# Mutating a helical minibinder against a head-tail connector protein

Target, a head-tail connector protein from Maritimibacter: MNLSLVAPAAGELISVEDMKTHLRVLEEHEDELIEGYVRAAVGHLDGPNGYLGRCLLNAEWRLSVAAWSGRVALPLVDVSEVAVGYVDTEGEAQTVDPVYYDLVDDSGRVWVQFRSAFAYPSLDADLPRPVSVTFTAGFGDTAEDVPMPIVQSARLLAAHFYQNREAVAGGAMAAIPLGVQTMCAPFRRNFV

Starting binder, an 82-residue minibinder: MSEREREVLEEILRELEEKKEAAEEPEDEVMRMQMKLYFEFGDEKKEIFNALSDVVFALHDEIFDFREAIYEVERELERGEQ

Modelled complex:
């Protein structure tokens, strides 16, 4: 099973101006630096390998698998806009009509369920993962769609990096604020 | 440095550590207020949530300032060991 990022989130969770207000920085010459710390903080929390184990803003992903099965488990939560595709025996990319499958979310377990009427097409025998599921994962397209405690956690972590930038540059990690852990705890994916 | 200088600096360091720890508890408490507010009311009390965020950042800055003062005292103590 292979998961790849197709398209990163288009929006921003925290604007540089919002972050500067919290840092009480009025100077414009640090904008790129602050943007970098915001990106680092968001990157720490966001995605399947992030602290939360889930995407914050909507991003597009593709799961590739070796063969058809009645269910294709998805490795992320908050999933929408699912499209199933495959590479046929002639090596050409094909799509599956959405009428033949459903997106199922059962207590944080997410999968694509194929309907009984779906006749599984033949696959390119030379490809290791000819079946793909492309999907969107995230809370939504804008910061307003993300739970406010998560946004606050990201702001605090960015402030932490900014205030401790000398220690981080020296190769030592400053302690992550306890409050970031507290605010994130209810939103963390408990399950792979 | 003299033994007296070390003793004074170590006392100041101890007091700074206590003040820093005392500021950390209110920061955590306000963040828990934000969590309670969010889980009870969601976005309906966004303005209050944001006001609490301002309080959290003010406390975070205070904690950082204590940390910087501690660093300066620790640096001086280390120089005296040379």
């Amino acid at each position: 099973m292979n998961l790849s990022l197709v398209a990163p989130a288009a929006g921003e969770l925290i604007s540089v101006e919002d972050m500067k207000t919290h840092l009480r920085v009025l100077e414009e010459h640090e904008d790129e630096l602050i943007e970098g710390y915001v990106r680092a903080a968001v990157g720490h929390l966001d995605g399947p390998n992030g602290y939360l184990g889930r995407c914050l803003l909507n991003a597009e992903w593709r799961l590739s698998v070796a063969a058809w099965s009645g269910r294709v488990a998805l490795p992320l939560v908050d999933v929408s806009e699912v499209a199933v595709g495959y590479v046929d025996t002639e090596g050409e990319a094909q799509t599956v009509d959405p009428v033949y499958y459903d997106l199922v979310d059962d207590s944080g377990r997410v999968w694509v369920q194929f309907r009984s009427a779906f006749a599984y097409p033949s696959l390119d025998a030379d490809l290791p993962r000819p079946v793909s599921v492309t999907f969107t994962a995230g809370f939504g397209d804008t910061a307003e769609d993300v739970p406010m405690p998560i946004v606050q956690s990201a702001r605090l972590l960015a402030a932490h990096f900014y205030q401790n930038r000398e220690a981080v540059a020296g190769g030592a990690m400053a302690a992550i604020p306890l409050g970031v852990q507290t605010m994130c705890a209810p939103f963390r994916r408990n399950f792979v | 440095m003299s033994e007296r200088e070390r003793e004074v600096l170590e006392e100041i360091l101890r007091e700074l550590e206590e003040k820093k720890e005392a500021a950390e508890e209110p920061e955590d408490e306000v963040m828990r207020m934000q969590m309670k507010l969010y889980f009870e009311f969601g976005d309906e009390k966004k303005e209050i949530f944001n006001a609490l965020s301002d309080v959290v950042f003010a406390l975070h800055d205070e904690i950082f300032d204590f940390r910087e003062a501690i660093y300066e005292v620790e640096r001086e103590l280390e120089r005296g060991e040379q």

The target site is mostly helical. Met148, Pro149, Leu156, Met183, Pro186 and Phe187 offer nonpolar surface, accompanied by polar His22, Arg24, Gln152, Arg155, Gln163 and Asn164. Two binder helices lie against it.

All structures and binding changes here are computer predictions, not laboratory measurements. Each trial mutates the template, the best binder so far, and is compared with it. Mutated residues always belong to the binder, and their contact partners to the target.

## Trial 1: glutamine 34 to histidine, lysine 46 to histidine, phenylalanine 49 to aspartate

How do three mutations across both helices fare?

Result: The design ranks far lower. In the template, Gln34 meets target Met183, Lys46 meets Met148, and Phe49 covers Met148, Pro149 and Gln152. The mutant cannot be placed reliably. A charge against nonpolar surface makes Asp49 a plausible, unproven cause.

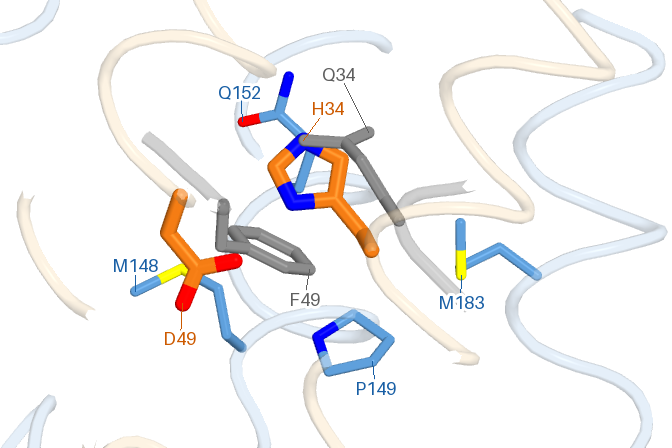
Glutamine 34 to histidine and phenylalanine 49 to aspartate (old side chains gray, new orange), with target Met148, Pro149, Gln152 and Met183 (blue). The close-ups each come from a single predicted structure, whose polar contacts are dashed; the text counts only contacts that most of the models share.

## Trial 2: phenylalanine 39 to lysine, serine 53 to phenylalanine, histidine 60 to aspartate

What follows from moving rings and charges around?

Result: These mutations are expected to reduce affinity. Phe53 trades a hydrogen bond to target Gln152 for broader packing, but binder Phe57 loses Arg155 and Leu156, perhaps through crowding. Lys39 abandons Pro186 and Phe187, while Asp60 gives up Leu156 and the hydrogen bond to Gln163.

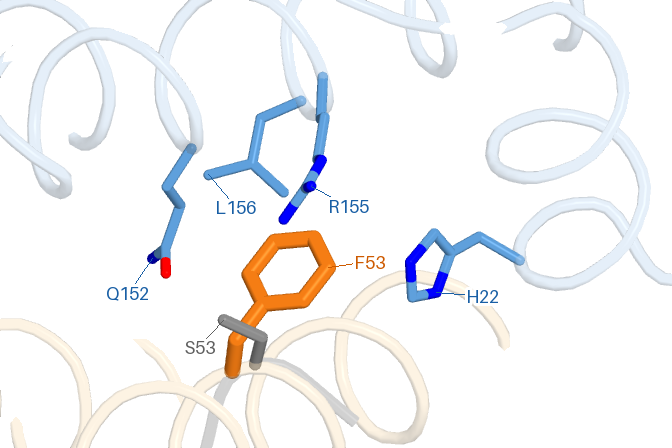
Serine 53 to phenylalanine, with target His22, Gln152, Arg155 and Leu156.

## Trial 3: serine 53 to alanine, alanine 58 to isoleucine, aspartate 61 to isoleucine

What if the second helix becomes less polar?

Result: The ranking hardly moves, so the template stays. Hydrogen bonds to target Gln152 and Gln163 disappear, as does Asp61's salt bridge with Arg24. Position 58 only grazes Arg24 either way. These polar links seem dispensable, although binder Phe57's new contact with Met19 may compensate.

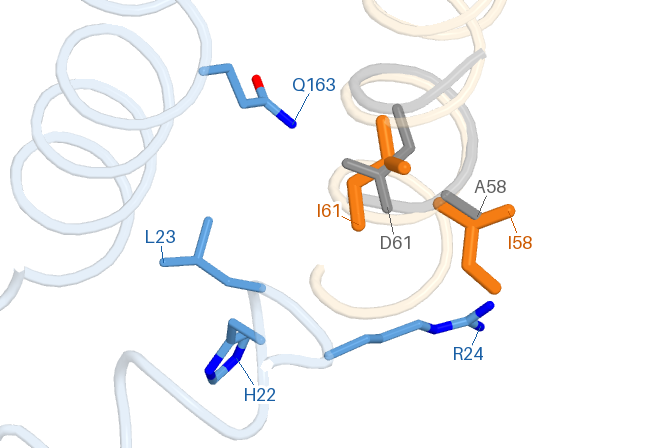
Aspartate 61 to isoleucine and alanine 58 to isoleucine, with target His22, Leu23, Arg24 and Gln163.

## Trial 4: phenylalanine 49 to tryptophan, histidine 60 to glutamine

How does the second helix take one larger ring and one ring fewer?

Result: The pair is expected to enhance affinity and becomes the template. Trp49 keeps target Met148, Pro149 and Gln152, and may cover them more fully. Gln60 simply rests against Gln163, without histidine's hydrogen bond or Leu156 contact. Neither mutation can be credited alone.

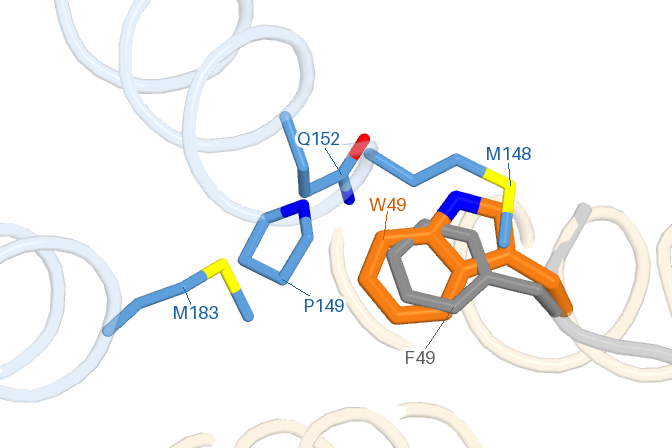
Phenylalanine 49 to tryptophan, with target Met148, Pro149, Gln152 and Met183.

## Trial 5: phenylalanine 57 to methionine, aspartate 61 to glutamine

What do flexible, neutral side chains do here?

Result: Predicted affinity is essentially unchanged, and the template stands. On the second helix, Met57 retains target His22, Arg155 and Leu156, losing only Ala159. Gln61 preserves the hydrogen bond to Gln163. Both apparently do much of their predecessors' work.

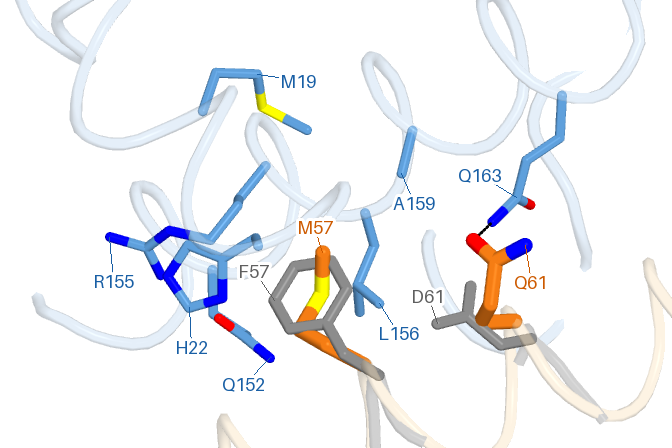
Phenylalanine 57 to methionine and aspartate 61 to glutamine, with target His22, Arg155, Leu156, Ala159 and Gln163.

## Trial 6: methionine 35 to phenylalanine, phenylalanine 39 to tryptophan

How does the first helix respond to added bulk?

Result: This variant ranks lower. Met35 lies against target Pro149 and Met183, whereas Phe35 reaches Pro186 instead. Trp39 loses the Pro186 contact that phenylalanine makes. Two larger rings a helical turn apart may fit this surface poorly.

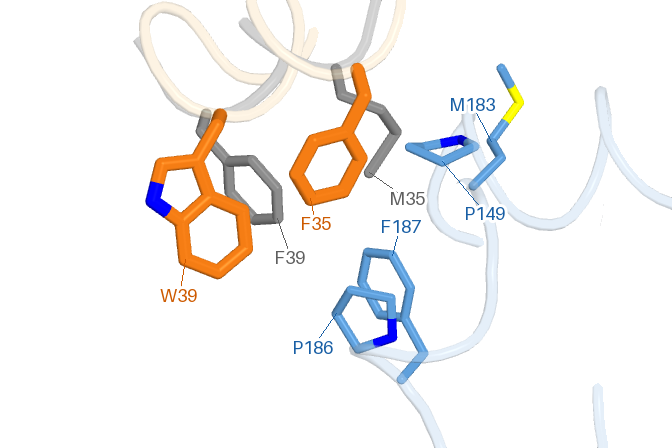
Methionine 35 to phenylalanine and phenylalanine 39 to tryptophan, with target Pro149, Met183, Pro186 and Phe187.

## Trial 7: glutamine 34 to tyrosine, aspartate 54 to glutamate

What happens when a side chain grows on each helix?

Result: The pair is expected to reduce affinity sharply. In the template, Gln34 contacts target Met183 and Asp54 merely brushes His22, while the mutant has no dependable binding position. Trial 1 also puts a ring at 34, suggesting limited room, though neither trial isolates it.

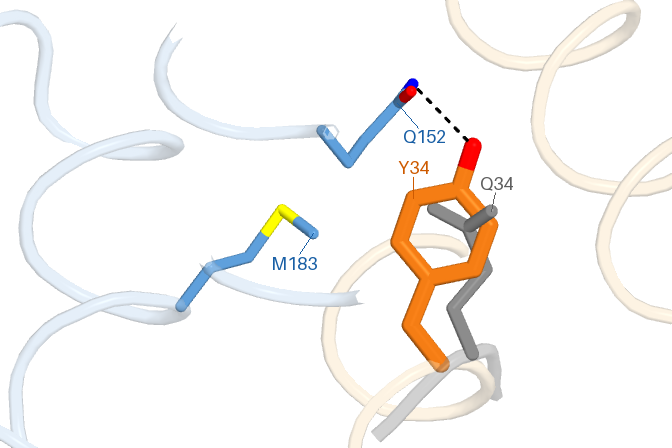
Glutamine 34 to tyrosine, with target Gln152 and Met183.

## Trial 8: phenylalanine 39 to leucine, tryptophan 49 to phenylalanine, glutamine 60 to arginine

How do two smaller hydrophobic residues and a positive charge compare?

Result: The combination ranks lower. Leu39 lets go of target Pro186, Phe49 keeps tryptophan's partners, and Arg60 gains a hydrogen bond to Gln163. Reduced nonpolar coverage may outweigh that bond.

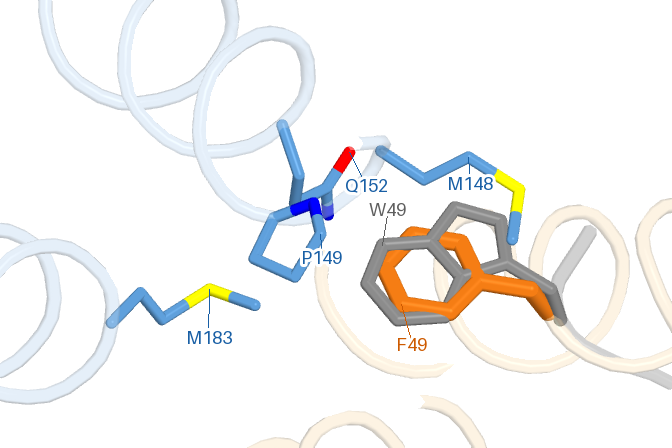
Tryptophan 49 to phenylalanine, with target Met148, Pro149, Gln152 and Met183.

## Trial 9: aspartate 28 to histidine, methionine 31 to isoleucine, phenylalanine 57 to tryptophan

What comes of reshaping both helices' contact faces?

Result: The design ranks higher and is the new template. Where Asp28 only skims target Gly179, His28 meets Leu178 and hydrogen-bonds to Thr182. Ile31 adds Thr182 to methionine's partners, Gly179 and Met183. Trp57 keeps phenylalanine's partners. The first helix's wider footprint plausibly contributes.

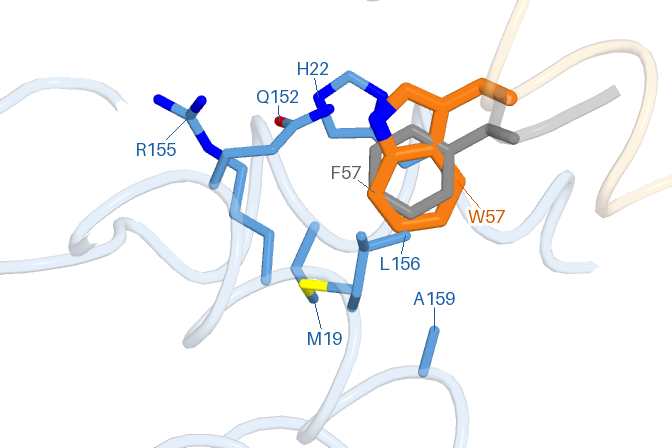
Phenylalanine 57 to tryptophan, with target His22, Arg155, Leu156 and Ala159.

## Trial 10: proline 26 to glutamate, aspartate 43 to lysine

What is the effect of two changes in charge?

Result: They are expected to enhance affinity, and both join the template. In the binder's loop, Asp43 touches target Met148, whereas Lys43 hydrogen-bonds to the Glu144 backbone. Its positive charge may suit acidic Glu144 and Asp145. Position 26 has no lasting contact either way, but could influence the first helix.

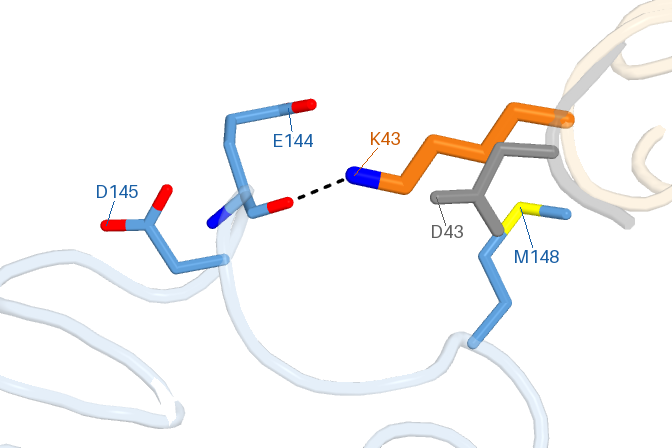
Aspartate 43 to lysine, with target Glu144, Asp145 and Met148.

## Trial 11: glutamate 15 to arginine, phenylalanine 39 to methionine

How does the first helix handle a charge reversal and a flexible chain?

Result: The design ranks about level, leaving the template in place. Position 15 stays clear of the target. Met39 loses target Phe187 but holds Pro186, which lysine, tryptophan and leucine all lose in lower-ranking designs. That proline contact may be what counts.

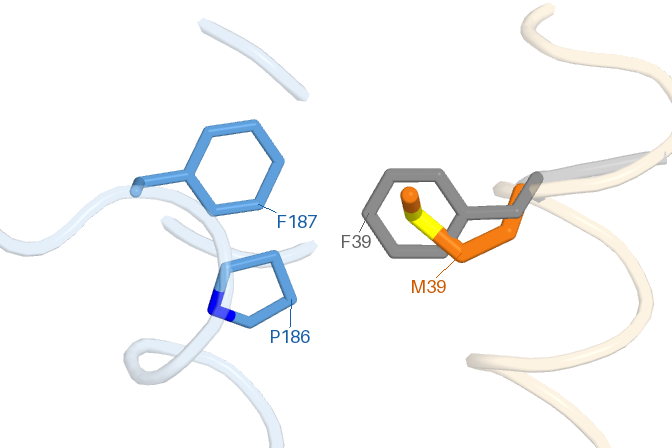
Phenylalanine 39 to methionine, with target Pro186 and Phe187.

## Trial 12: histidine 28 to tyrosine, valine 56 to threonine, tryptophan 57 to glutamate

What does a more polar second helix do alongside a different ring at 28?

Result: Expected affinity holds steady, and the template is retained. Glu57 loses target Leu156 and Ala159 but forms a salt bridge with Arg155 and a hydrogen bond to Gln152. Thr56 moves closer to Leu156, and Tyr28 keeps its packing without hydrogen-bonding to Thr182. Polar bonds may offset the lost tryptophan surface.

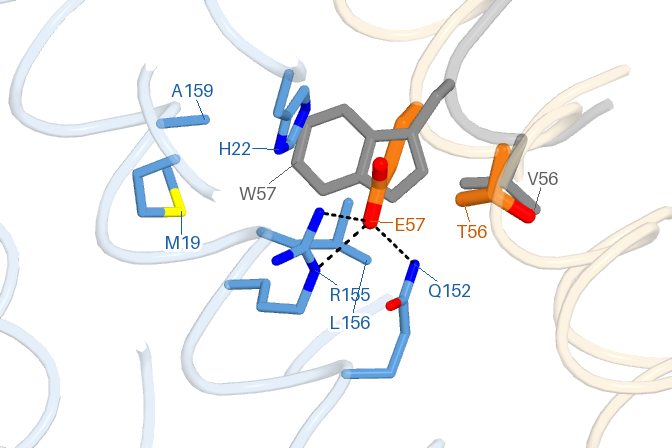
Tryptophan 57 to glutamate and valine 56 to threonine, with target His22, Gln152, Arg155 and Leu156.

## Trial 13: lysine 43 to tyrosine, tryptophan 49 to glutamine

What if the loop gains a ring as the second helix loses one?

Result: The variant ranks far lower. Tyr43 shifts the backbone hydrogen bond from target Glu144 to Val146 and meets Pro147. Gln49 keeps only Met148, and binder Ser53 loses its bond to Gln152. Together with trial 1, this suggests that position 49 needs a large nonpolar face.

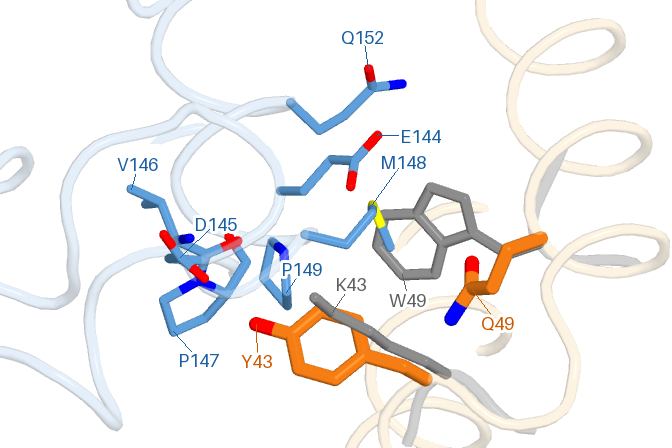
Lysine 43 to tyrosine and tryptophan 49 to glutamine, with target Glu144, Val146, Pro147, Met148, Pro149 and Gln152.

## Trial 14: histidine 28 to methionine, valine 56 to glutamate, arginine 67 to aspartate

How do a methionine and two acidic residues perform?

Result: The set is expected to reduce affinity. Met28 adds target Gly179 but cannot keep histidine's bond to Thr182. Glu56 bonds to Gln152, while binder Trp57 loses Leu156. Asp67 forfeits arginine's hydrogen bonds to Asn164 and the Gln163 backbone, possibly the costliest change.

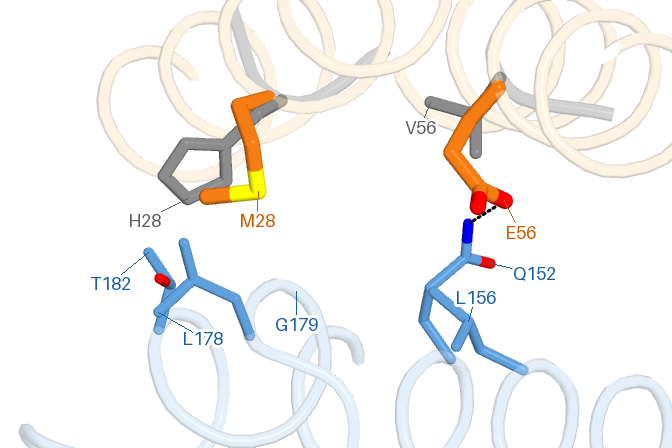
Histidine 28 to methionine and valine 56 to glutamate, with target Gln152, Leu156, Leu178, Gly179 and Thr182.

## Trial 15: histidine 28 to tyrosine, arginine 67 to valine

What happens when opposite ends of the interface change?

Result: This design ranks lower. Tyr28 preserves the contact with target Leu178 and the bond to Thr182, while Val67 loses both of arginine's hydrogen bonds. Since Tyr28 appears tolerated in trial 12, losing Arg67 is the likelier cause.

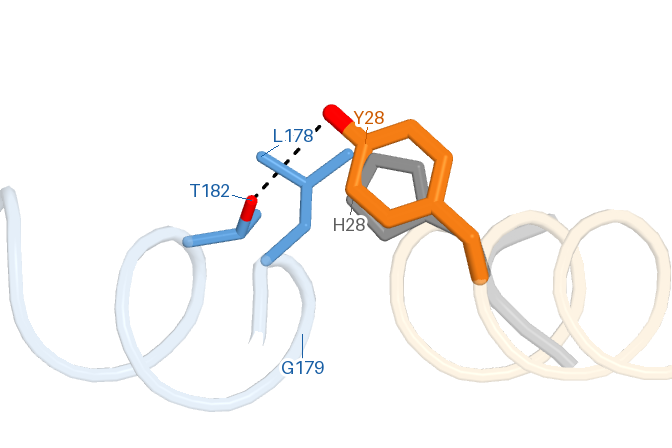
Histidine 28 to tyrosine, with target Leu178, Gly179 and Thr182.

## What the target asks of a binder

The best design comes from trial 10 and also carries the mutations of trials 4 and 9. It ranks far higher than the start, with a confidently modelled interface.

Final binder: MSEREREVLEEILRELEEKKEAAEEEEHEVIRMQMKLYFEFGKEKKEIWNALSDVVWALQDEIFDFREAIYEVERELERGEQ

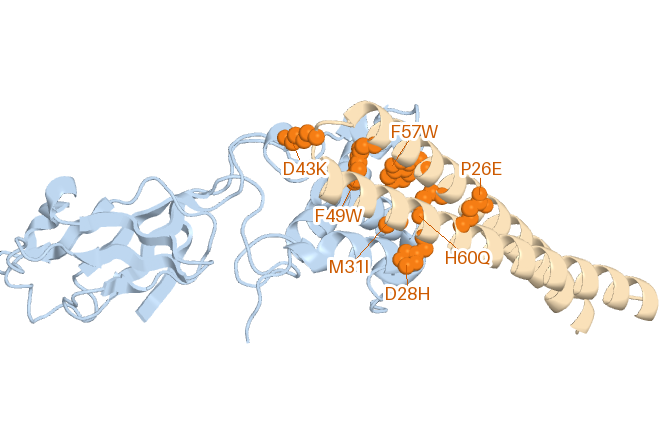
The final complex, with the target pale blue, the binder pale orange and side chains that differ from the start as orange spheres.

The predictions favor a nonpolar core: a large aromatic, preferably tryptophan, at binder position 49 over target Met148 and Pro149, supported by binder Ile31, Met35 and Tyr38, with phenylalanine or methionine at 39 against target Pro186. Position 57, facing target His22 and Arg155, accepts an aromatic, methionine or, with accompanying mutations, glutamate.

At the edges, they favor histidine or tyrosine at 28 beside target Thr182, lysine at 43 near Glu144, and arginine at 67 reaching Gln163 and Asn164. Position 61 appears permissive.

Although the mutations are only tested in groups, the predictions argue against rings at 34, polar residues at 49, combined bulk at 35 and 39, and short side chains at 67.